The target is acyl carrier protein from Mycobacteroides, or possibly one domain of it. The site is a mostly helical surface where hydrophobic side chains are bordered by glutamates, and the binder was a nanobody (VHH).

Target sequence: MNSGNGTVHGVHEIIRGLAPLRRDEIATTDRIIDDLGYDSVRAVELCVVLEMEFELRPITETEAIGMRTVGDVVGLVLERIASSSNDECLS

Starting nanobody, numbered sequentially rather than by an antibody scheme: QVQLVESGGGLVQAGDSLRLSCAASGRTDTFLWLGWFRQAPGKERERVASINSVIDSIDYADSVKGRFTISRDNAKRTLYLQMNTLKPEDTAVYYCAAVSESTRAYWGQGTQVTVSS

This is the structural model for those sequences.
Amino acid sequence: MNSGNGTVHGVHEIIRGLAPLRRDEIATTDRIIDDLGYDSVRAVELCVVLEMEFELRPITETEAIGMRTVGDVVGLVLERIASSSNDECLS
Amino acid sequence: QVQLVESGGGLVQAGDSLRLSCAASGRTDTFLWLGWFRQAPGKERERVASINSVIDSIDYADSVKGRFTISRDNAKRTLYLQMNTLKPEDTAVYYCAAVSESTRAYWGQGTQVTVSS
Repeated sequence: MNSGNGTVHGVHEIIRGLAPLRRDEIATTDRIIDDLGYDSVRAVELCVVLEMEFELRPITETEAIGMRTVGDVVGLVLERIASSSNDECLS
Repeated sequence: QVQLVESGGGLVQAGDSLRLSCAASGRTDTFLWLGWFRQAPGKERERVASINSVIDSIDYADSVKGRFTISRDNAKRTLYLQMNTLKPEDTAVYYCAAVSESTRAYWGQGTQVTVSS
């Protein structure tokens, strides 16, 4: 599994690119709303772009509410990718 | 509202080429993400190729790398999938999809591609 570092970078770049408040770099502890300026529309945009880019099942409203920081978003994406690998045939 | 209409599918023989088109109508604008998916009978839908405008990247499924090329023409508001060296396993309904600034994913109705040996 060579995608972990590339996935983290990809998620970071998507978050930064959609962020209403401009930042040269973002940190895992940055808050999506309070630090990066996302509102509900931008948060939905983020979710849909992540779903399409990483082929994730739809992110529910409850899951989206729990994405308070950059690190939370990265964690959700990585968890979903790992779960997809576990759903493959065990043979 | 955005509407996506695919065209260019059909019945071809292994080794042939096809070019799929996806025309966007309605609001003309910034798409954050554009791509092609396909679904073969009895299988889950899979991403074939994508253009991610948020990070300026183009990506392909391993099964089509080197054979398929995604491109777009912003003036015509059209997304293309050039499919070369088609194989029977490429048989599927092909869907275009787009994410616009309106925060919704839009899907076309799909176009059938059938590759016979």

All structures here were modeled, so read every outcome as a prediction, not a measurement.

At the start, binder L32, V54 and I55 together covered target E13, I14, G17, L18, E45 and V49. Binder W33, F37, V99 and W107 surrounded target M52, while W33 and N52 hydrogen-bonded to target E53 and framework R47 formed a salt bridge with target E55. A script chose the mutations, building each mutant on the best design so far.

I'd call S53L/E101D a predicted winner for binding the target, and both mutations were kept. Binder position 53, in CDR2, had no consistent target contact as serine or leucine, and CDR3 position 101 only grazed target E45 with either acid. Elsewhere, binder R47 lost its salt bridge to target E55, so the contacts didn't explain the gain.

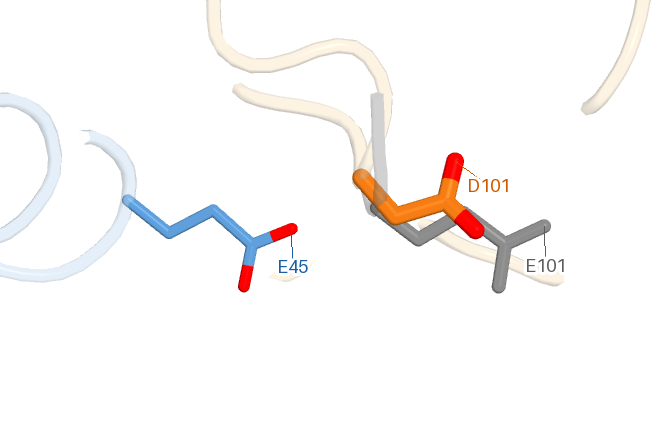
E101D beside target E45, with the old side chain in gray, the new one in orange and the target residue in blue. The close-ups each come from a single predicted structure, whose polar contacts are dashed; some don't hold up in repeat predictions, and the text doesn't count them.

V54I/D59T earned a flag for a predicted affinity gain and was carried forward. In CDR2, isoleucine kept valine's contacts with target I14, G17 and L18 and also reached V49. Binder D59 had put a negative charge near target E53, whereas neutral threonine just brushed it. Fuller hydrophobic packing and less repulsion were both plausible causes, but they arrived together.

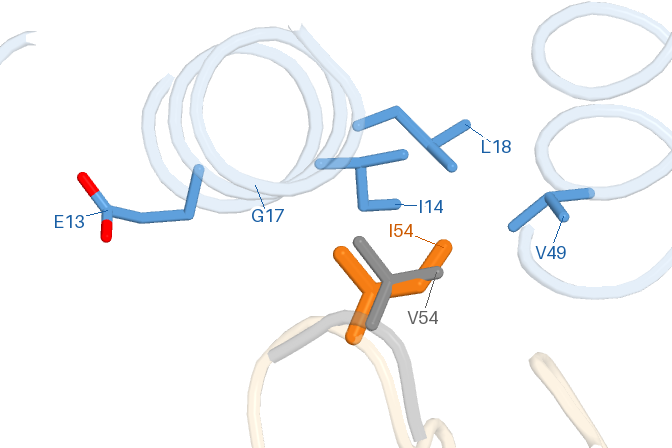
V54I with target E13, I14, G17, L18 and V49.

Given I55L/S102D, the binder was expected to bind far worse, so both were dropped. CDR2 I55 had rested against target E13 and I14, while CDR3 S102 had no regular partner. The mutant couldn't be placed reliably on the target. Leucine's different branching may have fitted poorly, or the added aspartate may have been unwelcome near an acidic surface.

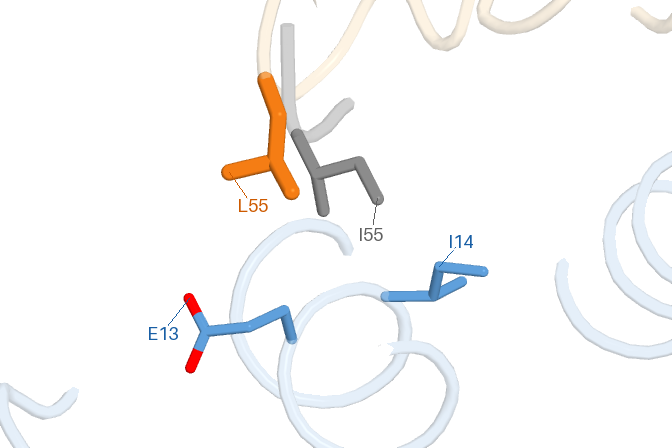
I55L overlaid on the earlier design's pose, with target E13 and I14.

I'd rate W33Q/N52Y a heavy loser for predicted binding, and it was discarded. CDR1 W33 had lain against target M52 and E53, and both it and CDR2 N52 had hydrogen-bonded to that glutamate. No trustworthy complex emerged afterward. My inference was that removing the broad indole, crowding in a tyrosine, or both upset this arrangement.

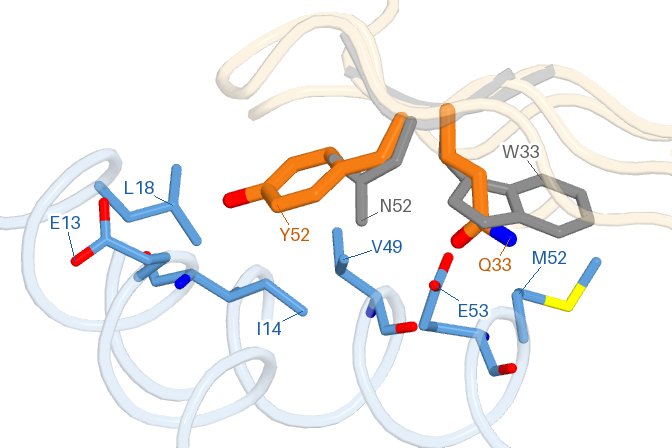
W33Q/N52Y overlaid on the earlier design's pose, with target E13, I14, L18, V49, M52 and E53.

The flag on D101E/S102M was a possible no-op for computed affinity, and the best design so far stood. Binder D101 had skimmed target E45, and the longer glutamate skimmed V41 and R42 as well. Methionine at binder 102 added a faint touch on target E45. Such glancing CDR3 contacts probably buried too little surface to matter.

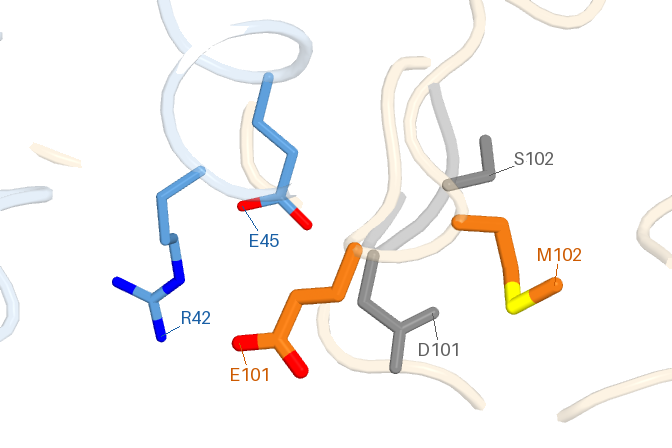
D101E/S102M with target R42 and E45.

With W33L/I55N, the binder was predicted to bind much more weakly, and neither mutation stayed. The nanobody left its original pose: position 33 traded target M52 and E53 for L78 and E79, and position 55 traded target E13 and I14 for slight contact with T69, G71 and D72. Leucine cannot supply tryptophan's hydrogen bond and asparagine is a poor hydrophobic partner, so I read the move as a loss of anchoring.

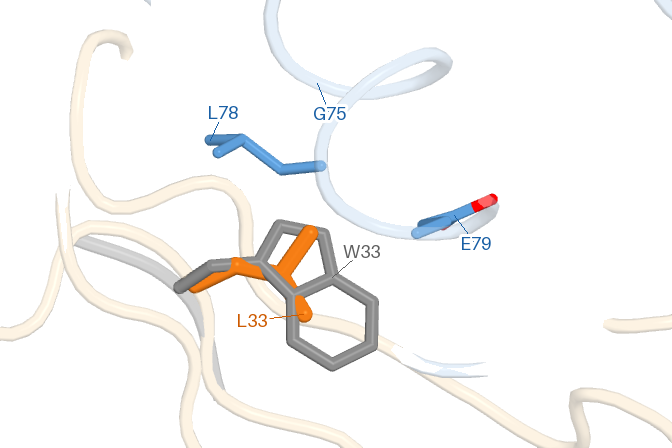
W33L with the two binders superimposed, beside target G75, L78 and E79.

I'd call L32P/I55P a big loser for modeled binding, and it was set aside. CDR1 L32 had packed against target L18, E45 and V49, and binder I55 against target E13 and I14. The double proline had no dependable placement. Proline shortens the side chain's reach, restricts the backbone and removes its NH, so either loop may have been distorted.

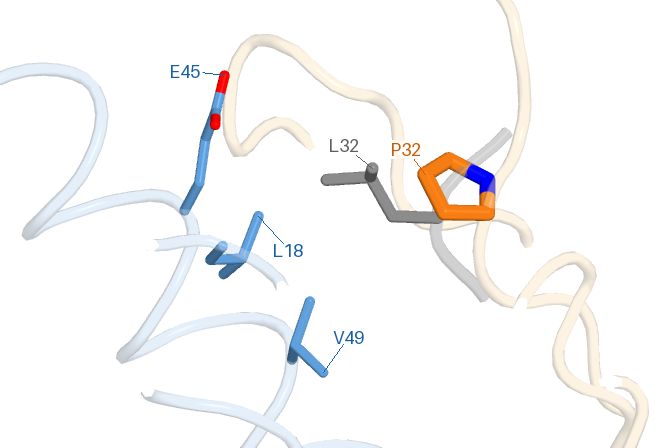
L32P overlaid on the earlier design's pose, with target L18, E45 and V49.

W33F/I54V/S102N drew a flag for a large predicted affinity loss and wasn't kept. Its binding geometry was too uncertain to read. Phenylalanine stays aromatic but lacks the NH that binder W33 had offered target E53, and valine undid the extension that had reached target V49. Binder S102 had no stable contact to lose. I suspected the first two mutations, though none was isolated.

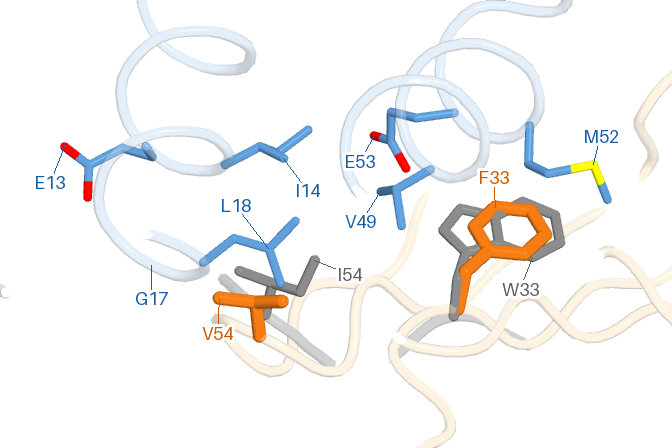
W33F/I54V overlaid on the earlier design's pose, with target E13, I14, G17, L18, V49, M52 and E53.

Once given I54V/A105D, the binder was expected to hold the target far less well, so this pair went too. Binder V54 kept target G17 and L18 but lost I14 and V49. CDR3 A105 had sat against target M52, whereas aspartate only grazed V48. Binder R47 regained its salt bridge to target E55 without rescuing the design. A charge beside hydrophobic residues probably carried a desolvation cost, on top of the thinner packing.

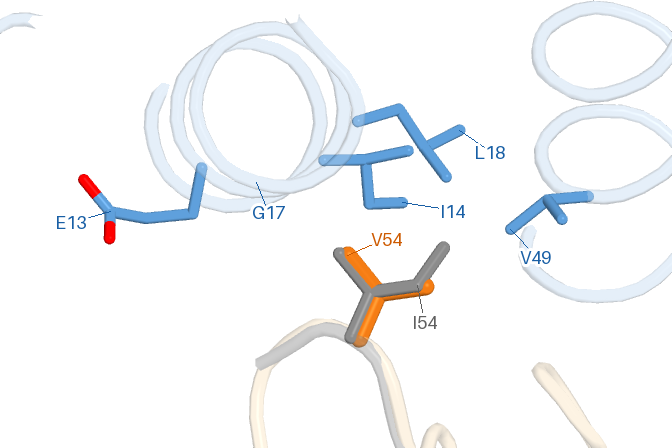
I54V with target E13, I14, G17, L18 and V49.

I'd put W33L/S50H/I55Y down as a major loser for predicted binding, and it was rejected. It removed the binder's indole from target M52 and E53, enlarged CDR2 S50, which had lightly touched that glutamate, and put a ring where I55 had met target E13 and I14. With no credible pose to inspect, lost hydrogen bonding and crowding remained guesses.

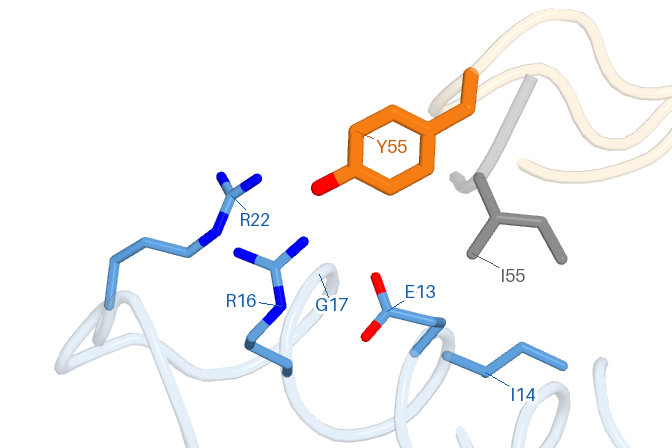
I55Y overlaid on the earlier design's pose, with target E13, I14, R16, G17 and R22.

The flag on N52R/I55R/S102N was a steep drop in predicted affinity, and nothing carried over. The nanobody sat differently. Instead of bonding to target E53, binder R52 leaned on target E55 and hydrogen-bonded to the L56 backbone. Binder R55 left target E13 and I14 and merely brushed E55, while binder 102 stayed unengaged. Arginines look attractive against an acidic target, but these may have been too long or polar for the original fit.

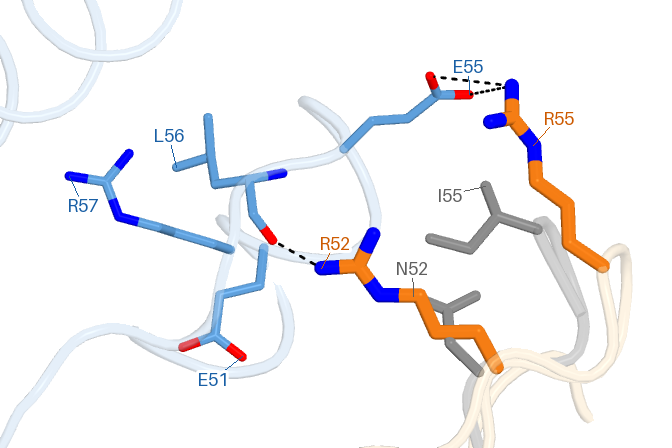
N52R/I55R with the two binders superimposed, beside target E51, E55, L56 and R57.

I'd call T30S/S100G/D101H a winner for predicted binding, and it became the best design so far. CDR1 position 30 had no lasting contact before or after. In CDR3, G100 gained a light touch on target E45, and H101 grazed it as aspartate had. Removing a negative charge near that glutamate may have helped, as might glycine's backbone freedom, but the sparse contacts didn't settle it.

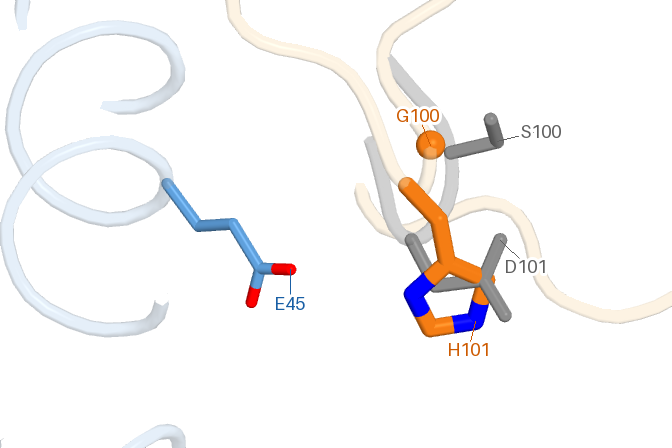
S100G/D101H with target E45.

Given L32I/N52Y, the binder was predicted to bind far worse, and both were dropped. Binder I32 retained target E45 and V49 but lost L18. Binder Y52 gave up the bond to target E53, instead bonding to the I14 and L18 backbones and packing against those residues, G17 and V49. Binder S50 picked up a bond to target E53, but binder I54 lost target I14 and V49, and binder I55 also lost that isoleucine. The tyrosine seemed to gain contacts by displacing its neighbors.

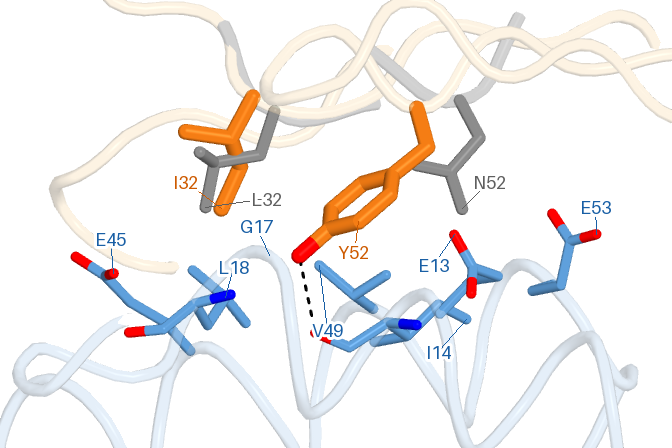
L32I/N52Y with target E13, I14, G17, L18, E45, V49 and E53.

W33I/V99I got a flag for a large loss of computed affinity and was discarded. Binder I33 packed against target V49 and M52 but no longer bonded to E53. CDR3 position 99 met target V48 either way. Binder A105 lost target M52, R47 rearranged its contacts and recovered its salt bridge, and binder S57 bonded to target E53. Those replacements apparently couldn't make up for the original fit.

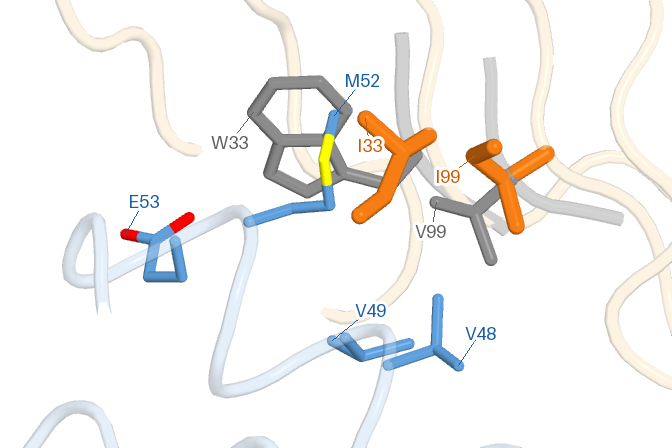
W33I/V99I with target V48, V49, M52 and E53.

I'd rate W33I/S50T/S102P a loser by a wide margin for predicted binding, so it wasn't kept. Binder I33 again met target V49 and M52 without bonding to E53. Binder T50 grazed that glutamate as serine had, and P102 lost a faint contact with target E45. Binder A97 replaced A105 against target M52, and binder T103 gained target E45 and V48. Losing tryptophan was the recurring suspect, though it was never changed alone.

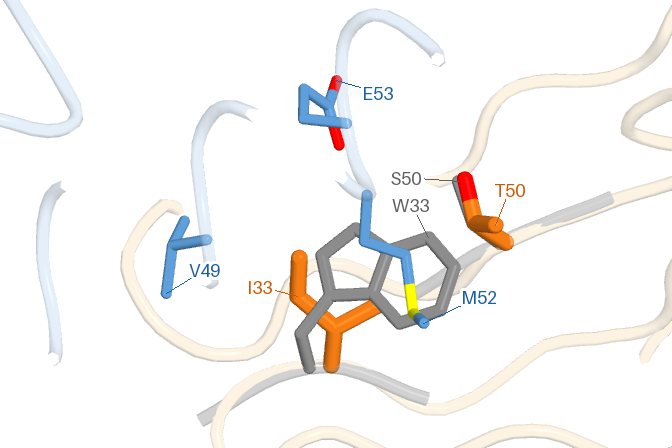
W33I/S50T with target V49, M52 and E53.

With I54Y/T59S, the binder was expected to bind much worse, and the pair was rejected. Binder Y54 held target G17 and L18 but lost I14 and V49, while position 59 still just brushed target E53. Binder N52 lost its bond to that glutamate and I55 lost target I14, although binder W33, R47 and S50 gained contacts. The ring was probably too bulky to sit where isoleucine had.

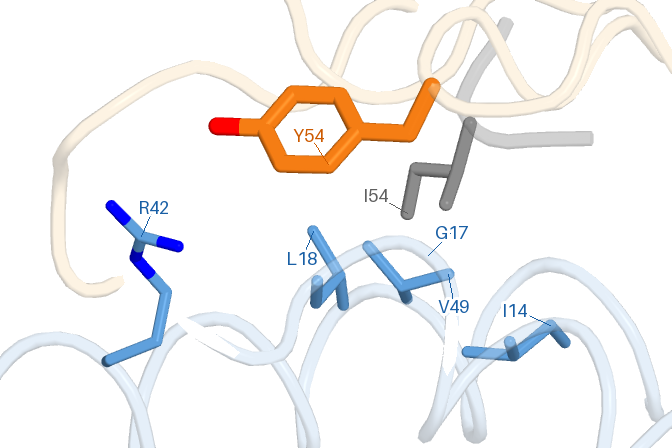
I54Y with target I14, G17, L18, R42 and V49.

The overall best design was T30S/S53L/V54I/D59T/S100G/E101H relative to the start. It was predicted to bind far better than the starting nanobody, with a confidently modeled interface.

Final sequence: QVQLVESGGGLVQAGDSLRLSCAASGRTDSFLWLGWFRQAPGKERERVASINLIIDSITYADSVKGRFTISRDNAKRTLYLQMNTLKPEDTAVYYCAAVGHSTRAYWGQGTQVTVSS

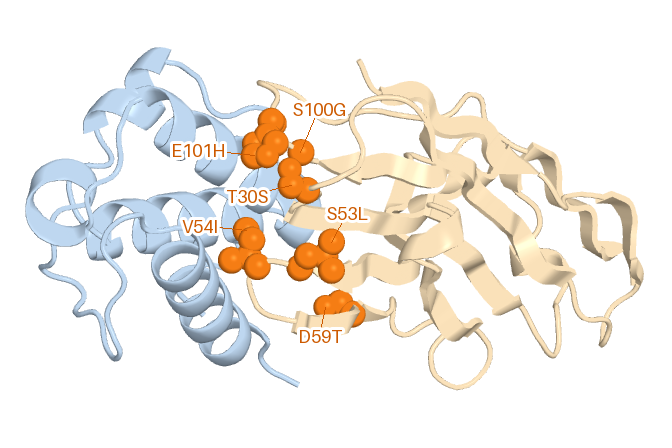
The whole final complex, with the target in pale blue, the binder in pale orange and side chains that differ from the start as orange spheres.

The predictions favored a binder that covered the hydrophobic patch with aliphatic side chains: L32 on target L18, E45 and V49, I54 on target I14, G17, L18 and V49, and I55 on target E13 and I14. They also favored tryptophan at binder 33 and compact asparagine at 52, both donating hydrogen bonds to target E53. Binder W33, F37, A105 and W107 enclosed target M52, V99 and T103 met target V48 and V44 respectively, and binder R47 engaged target E53 and E55 without needing a salt bridge. At the rim, the preferred design had no acid at binder 59 or 101, both near target glutamates.

The things to avoid, going by these predictions, were replacing binder W33 or I55, bulky residues at 52 or 54, proline at 32 or 55, and aspartate at 105. Every mutant carried several changes, so the best-supported lessons were those that recurred, above all keeping W33 and I55.